Changing a minibinder against a DUF4440 domain-containing protein

The starting design is a 92-residue minibinder with four helices and no reliably predicted way of sitting on its target, a DUF4440 domain-containing protein from Alphaproteobacteria. All structures and binding outcomes here are computed from models of the complex, not measured.

Target sequence: MDDDRVWSFEKSLWTGDPDHYRELVDDECLMALPQPPYVFGGAQAIEAVANTPRWSGVEFDDGRIARPQEGLIVIAYSVKASRGEETYEAHCTSTYRRLSHEEWRVVQHQQTPRILAPVVDEKR

Starting binder sequence: GISYTEVNRQWQEVKVRELKKMKGEKDPLKVKKRLKKALKKFFKKQAKKAKTKKEREKLKRAKQYHEQGIQNFFGFLGYLSLKYAYKLLDSQ

The two are predicted to dock like this:
């Protein structure tokens, strides 16, 4: 799978509908996101997509692709996503594996959101 | 002076109250929008208590922190986060 197809597949995880997720998400997929339930599998991701408005604007930056072995692709990137007036920013990873000659599935996705420090009382 | 521990605690109370009112809503964007509106109202009231530039700046950072938390809560797959939040409300 060439680089342009990898980034197109990743973008489709942000914009795609439940049928697209069923085709792309591996049965053994694991995801770690910054909000509850934090850790979940592919079936839960498909359920979420069915009940969550999809992102319409997605821009990747600082994208990197590693192919540590045949049939395995690891990516890392920054994202700015939008839907209407809503925005979301994160640094992300995904891992893809090949099931057959031209069939690839996402097996891992993780997001680190924009992190701000909490405001706390100063020591007295 | 302003206690930011108390500000954070009071915001959590407001957030829980708004989630209880929205219980049953399946669209995470509607819940997110309501929480963002409540956040603006809450920090507008807190800003009236600030007497110094330092206090105003810290309240601004506190608002930004909690606003980021709302954005992150309903981020990529917000339905799961909403479903989990409702489950926690039922366990109280």

Each variant changes the binder and is compared with the parent sequence, meaning the best design so far.

How does N8E change predicted affinity for the target?

Result: It probably leaves it about the same. In the binder's first helix, E8 adds a negative charge but finds no consistent partner on the target. The change is not kept.

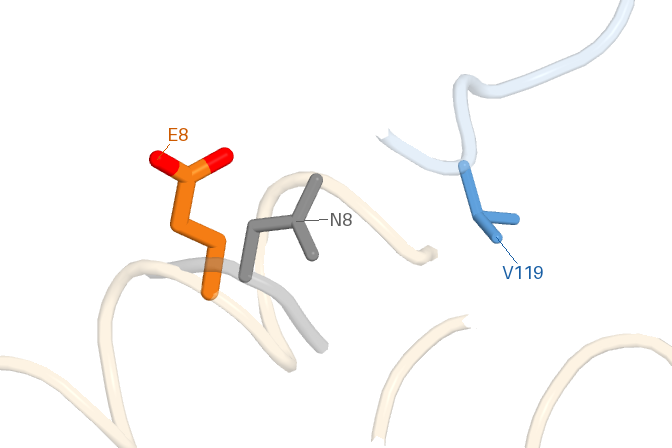
N8E near target V119, with the old side chain gray, the new one orange and target residues blue. Only one of the repeated predictions is pictured each time, with dashes for its possible hydrogen bonds; the text counts only contacts that most of the models share.

After F73S, is the binder expected to bind more or less avidly?

Result: Apparently neither. Serine replaces an aromatic ring in the third helix and only grazes target Q35. The parent sequence keeps F73.

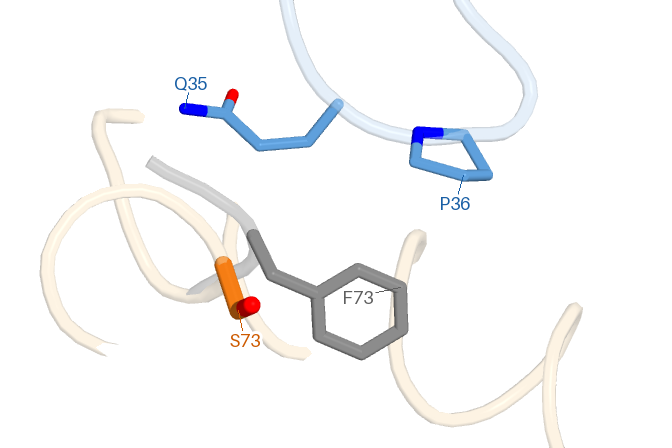
F73S with target Q35 and P36.

Does S81K bring about stronger predicted binding than that of the parent sequence?

Result: No, modelled binding weakens. A long, positive side chain replaces a small polar one in the fourth helix. Neither design docks reliably, so contacts cannot explain the loss, and the binder keeps S81.

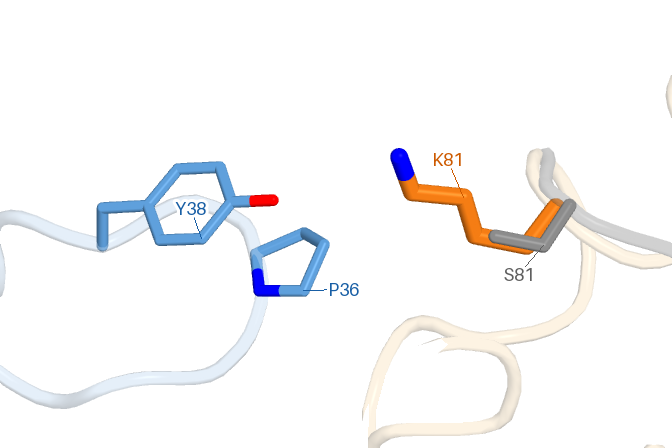
S81K with target P36 and Y38, the old binder laid onto the new pose.

What is the verdict on F74D: a help, a hindrance, or neither?

Result: A hindrance to predicted binding. A hydrophobic ring at the end of the third helix becomes a short acid. With no settled placement before or after, the cause is unclear, and the change is dropped.

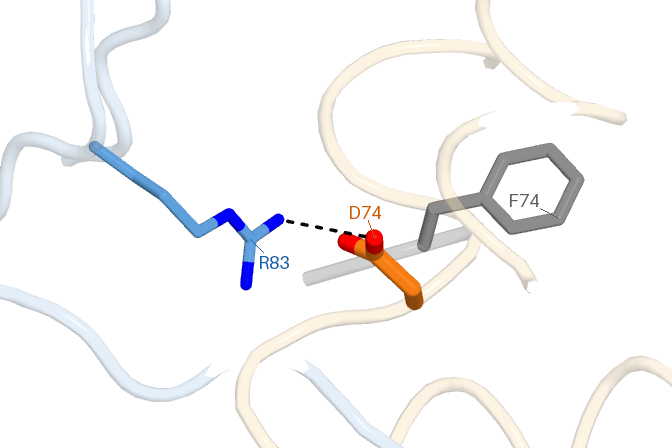
F74D with target R83.

Is the L29R variant an improvement or a regression over the parent sequence?

Result: A predicted regression. Arginine puts a charge at a hydrophobic position in the second helix, but the docking remains too uncertain to show why that hurts. The binder keeps L29.

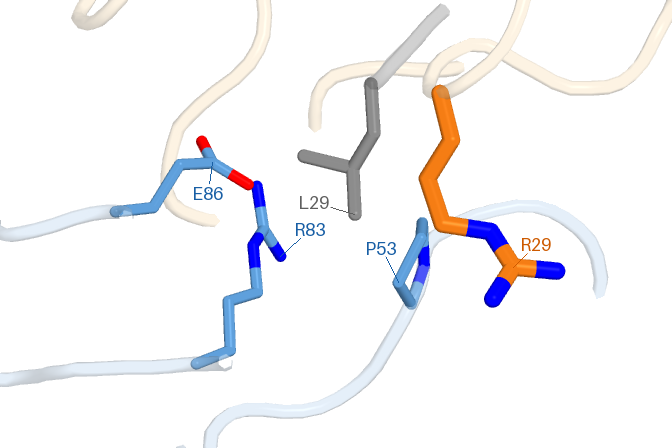
L29R with target P53, R83 and E86.

What does F76H do to modelled affinity?

Result: Probably very little. The loop between the binder's third and fourth helices receives a smaller, more polar ring, and the complex stays ill-defined. The change is set aside.

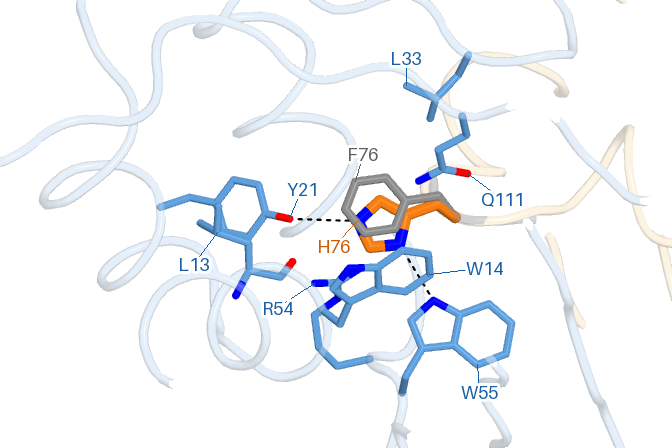
F76H with target residues including L13, W14, L33 and W55.

With Y79F, is predicted binding tighter or looser?

Result: Neither, it seems. Removing this hydroxyl from the fourth helix yields no dependable binding position, and the starting design remains the parent sequence.

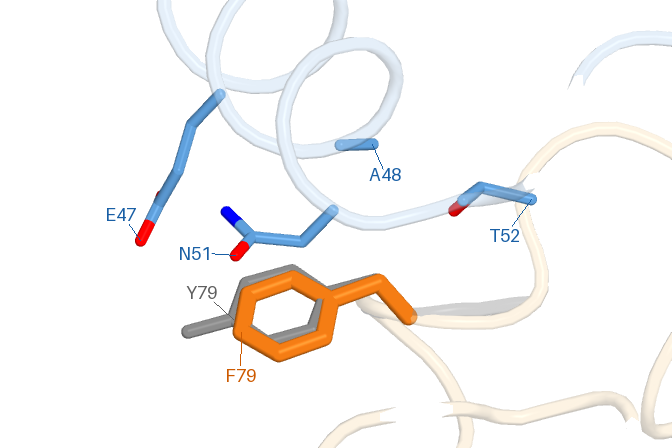
Y79F with target E47, A48, N51 and T52.

Does V16K strengthen computed binding?

Result: Yes, stronger binding is predicted, and the binder now takes up a definite position. Yet K16, in its first helix, has no consistent contact with the target. The effect may be indirect, perhaps through how the binder's helices arrange themselves, but the contacts do not explain it. V16K is carried forward.

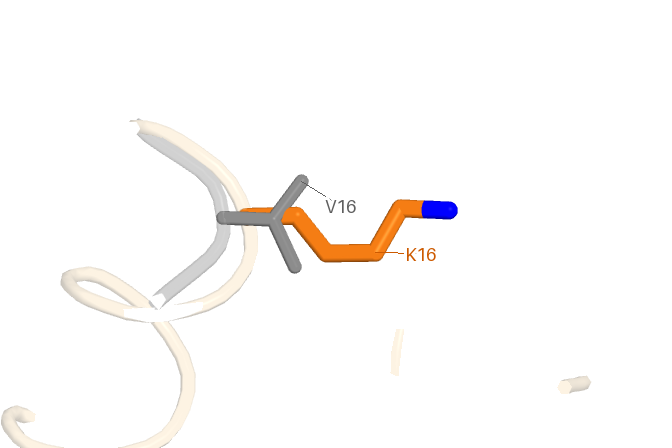
V16K, with no target residue close enough to be drawn.

Is Q68P+G75A+Y79F a help, a hindrance, or neither?

Result: A large hindrance in the prediction, and the defined docking is lost. In the parent sequence, Q68 of the third helix rests against target R114 and L116, while loop residue G75 brushes target W55, R83 and Y88. Binder Y79 lies along target E47, A48 and N51. Proline tends to break helices, making Q68P a suspect, but this variant cannot separate the changes. None is kept.

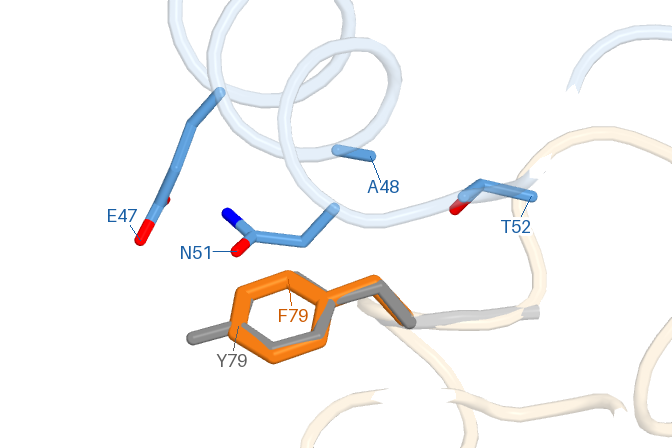
The Y79F change of this variant, with target E47, A48, N51 and T52.

In terms of binding, is Q71K a step forward or back?

Result: A predicted step forward. In the third helix, binder Q71 leans on target T87 and hydrogen-bonds to its backbone, and K71 also hydrogen-bonds to T87. Elsewhere, binder K58 gains packing against target V119, while binder N72 loses a backbone hydrogen bond to target Q35. A positive charge may suit the neighbourhood of target E86, although K71 forms no salt bridge. Q71K joins the parent sequence.

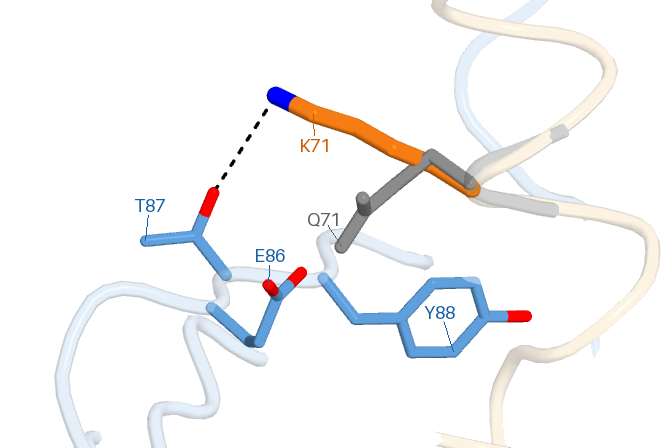
Q71K with target E86, T87 and Y88.

How does F73T alter expected affinity?

Result: It probably lowers it. Binder F73 lies against target Q35 and P36, whereas T73 contacts only Q35, adding a hydrogen bond there. The backbones of binder F74 and G75 gain hydrogen bonds to target R83, but binder K54 loses its salt bridge to target E122, and binder K71 its bond to target T87. The new polar contacts apparently do not repay these losses and the missing nonpolar cover for P36. The change is dropped.

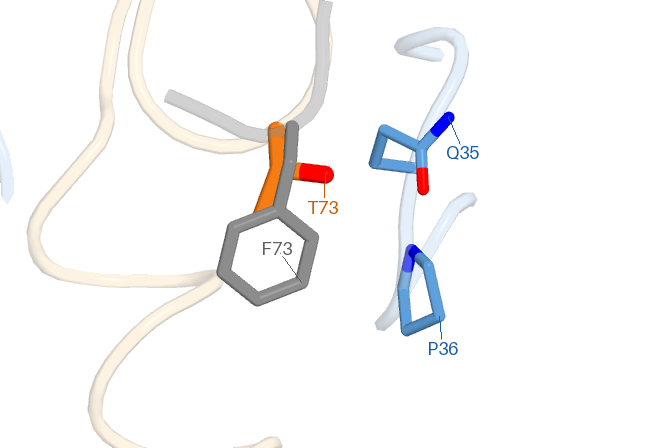
F73T with target Q35 and P36.

After L77Y+G78P+S81Y, does the modelled binder hold on more or less avidly?

Result: More avidly, the prediction suggests. Binder loop residue L77 sits against target L33, F40, A45 and A48. Y77 keeps these, extends to target Y21, M31 and V49, and hydrogen-bonds to Y21 and, through its backbone, to target Q35. Tyrosine plausibly suits a broad hydrophobic patch that also offers a polar partner.

At the start of the binder's fourth helix, P78 presses against target T52, which glycine only skimmed. Binder S81 hydrogen-bonds to the backbone of target P36, while Y81 bonds to it backbone to backbone and adds packing. Nearby, binder F76 exchanges a backbone bond to target W55 for packing against it. All three changes are carried forward, and none can be credited alone.

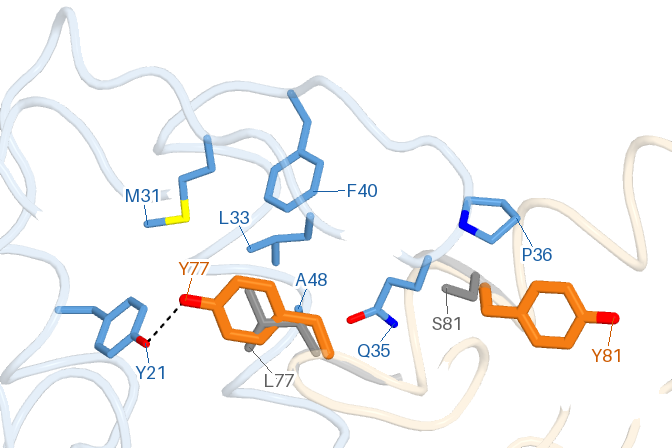
L77Y+S81Y with target Y21, M31, L33, Q35, P36, F40 and A48.

Does Y77R give stronger predicted binding than the parent sequence?

Result: No, computed binding weakens greatly, and the binder has no reliable placement. Arginine removes the ring that lay against target M31, L33, F40 and V49, along with the hydroxyl available to target Y21. Burying a charge among these hydrophobic residues is probably costly. The binder keeps Y77.

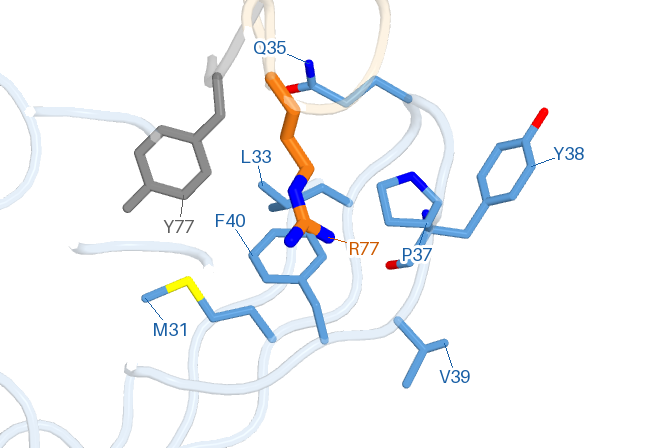
Y77R laid onto the earlier design's pose, with target residues including M31, L33, Q35 and F40.

What is the verdict on K36E+Y65H+K71E: does it help, hinder, or do neither?

Result: It hinders predicted binding severely, leaving the docking uncertain. In the parent sequence, K36 of the second helix forms a salt bridge with target E86, and Y65 of the third lies across target L116, A117 and P118. Binder K71 bonds to target T87. The charge reversals may repel target E86, and histidine offers less hydrophobic surface, but their separate effects are unknown. All are dropped.

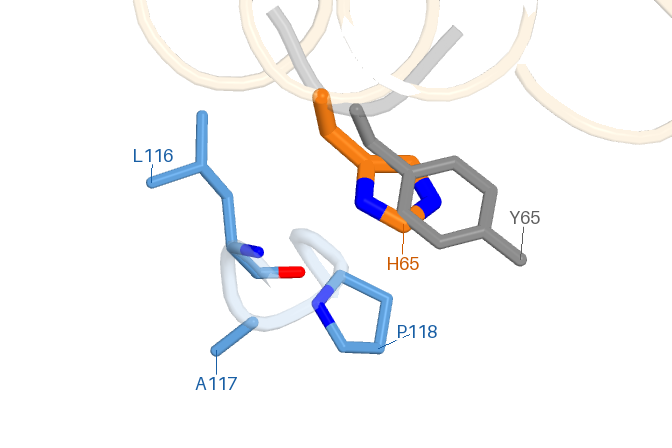
Y65H with target L116, A117 and P118.

Is F76M an improvement or a regression for binding?

Result: A predicted improvement. Binder F76 touches target L13, W14, L33, W55, H109 and Q111. M76 retains the packing with L13, W14 and L33 and the backbone hydrogen bond to target Q35, and adds one to W55. Another backbone bond to Q35 passes from binder F73 to F74, while binder Y81 loses its bond to target P36. Flexible methionine may let the loop settle better despite touching less of the target. F76M is carried forward.

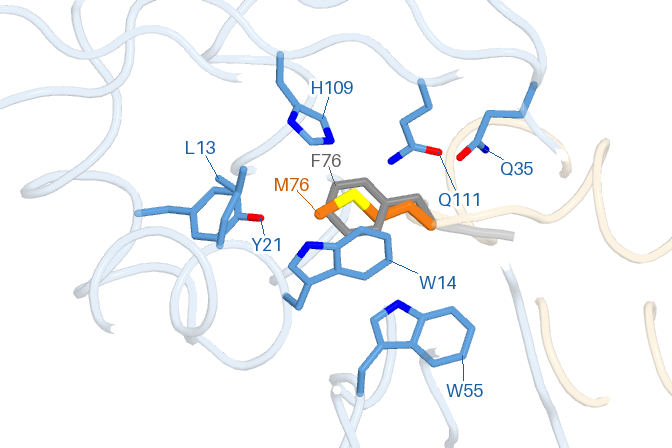
F76M with target residues including L13, W14, Q35 and W55.

How does Y65F+G75D+Y81R affect computed affinity?

Result: It probably lowers it sharply, and no dependable complex emerges. Binder Y65 loses its hydroxyl beside target L116, A117 and P118, and the aromatic Y81, which rested on target P36, becomes charged. Binder G75, lightly touching target Q35, W55 and Y88, gains an acidic side chain that could crowd or strain the loop. Any of these may contribute, and none is kept.

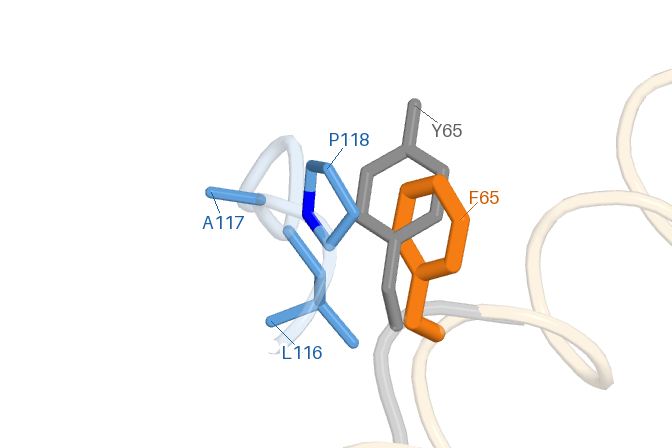
Y65F with target L116, A117 and P118.

After F73L, is the target predicted to be bound more or less avidly?

Result: More avidly, it seems from the model. Leucine lies against target P36 just as phenylalanine does, and binder N8 loses a hydrogen bond to the backbone of target V119, so the contacts do not explain the gain. Leucine may fit more comfortably while keeping the hydrophobic character that serine and threonine lack. F73L joins the parent sequence.

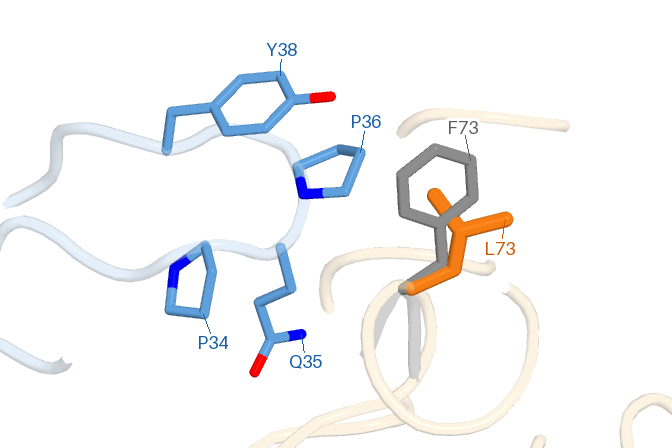
F73L with target P34, Q35, P36 and Y38.

Does Q64Y+K71L+Y79N bring about stronger modelled binding?

Result: No, predicted binding weakens. In the binder's third helix, Y64 packs against target L116, which glutamine only grazed, and hydrogen-bonds to target R114. Binder L71 trades the bond to target T87 for packing against target Y88. Binder N79 hydrogen-bonds to target A48 and T52 but gives up tyrosine's contact with target E47 and N51. Binder Q68 and N72 also lose their respective packing and hydrogen bond with target R114. The losses seem to outweigh the gains, though no single change can be blamed. The parent sequence stands.

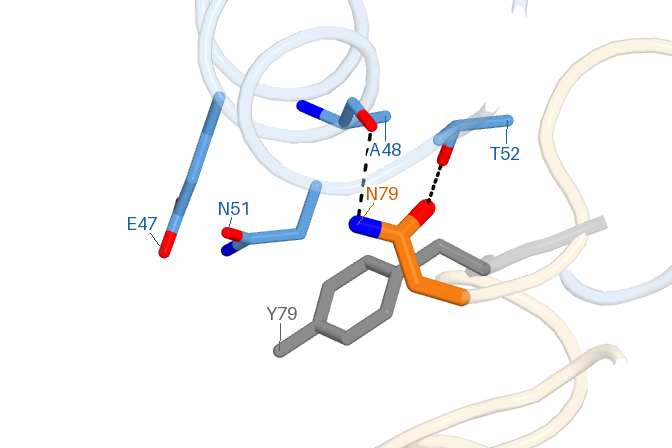
Y79N with target E47, A48, N51 and T52.

Would Y81M be a help, a hindrance, or neither?

Result: A large hindrance to predicted binding. Binder Y81 rests on target P36, whereas M81 lies against target L33 and Q35. Further off, binder L29 leaves target P53 and R83 for E86, which suggests that the interface shifts more widely without the ring on P36. The change is dropped.

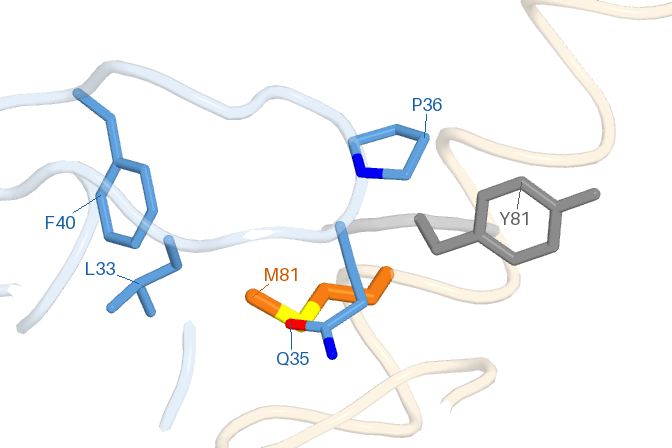
Y81M with target L33, Q35, P36 and F40.

The best design overall carries V16K+Q71K+F73L+F76M+L77Y+G78P+S81Y. It has a confidently modelled interface and is predicted to bind far better than the starting design.

Final binder sequence: GISYTEVNRQWQEVKKRELKKMKGEKDPLKVKKRLKKALKKFFKKQAKKAKTKKEREKLKRAKQYHEQGIKNLFGMYPYLYLKYAYKLLDSQ

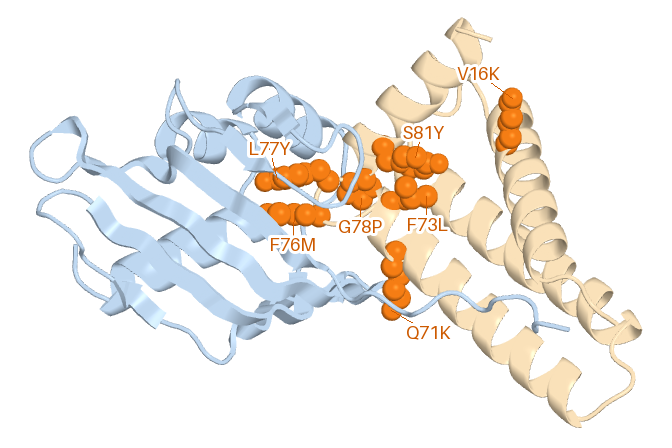
The whole final complex, with the target pale blue, the binder pale orange and the side chains that differ from the start as orange spheres.

For this target, the predictions favor an interface built around the binder loop at positions 76 and 77. Flexible, hydrophobic M76 meets target L13, W14 and L33, while Y77 covers target M31, L33 and F40 and hydrogen-bonds to target Y21. The loop's backbone bonds to target Q35 and W55. On either side, aliphatic L73 and aromatic Y81 rest on target P36, with binder P78 against target T52 and binder Y79 along target E47, A48 and N51.

Further out, the favored design lays its Y65 ring across target L116 to P118 and offers lysines to acidic or polar partners: K36 to target E86, K54 and K58 to target E122, K83 to target E47, and K71 to target T87. Binder K16 is favored too, without a direct contact. The predictions disfavor arginine at binder positions 29 and 77, threonine at 73, aspartate at 74, and lysine or methionine at 81. Less certainly, since they appear only in combinations, they also argue against proline within the third helix, acids at 36 and 71, and replacing G75 or the ring of Y79.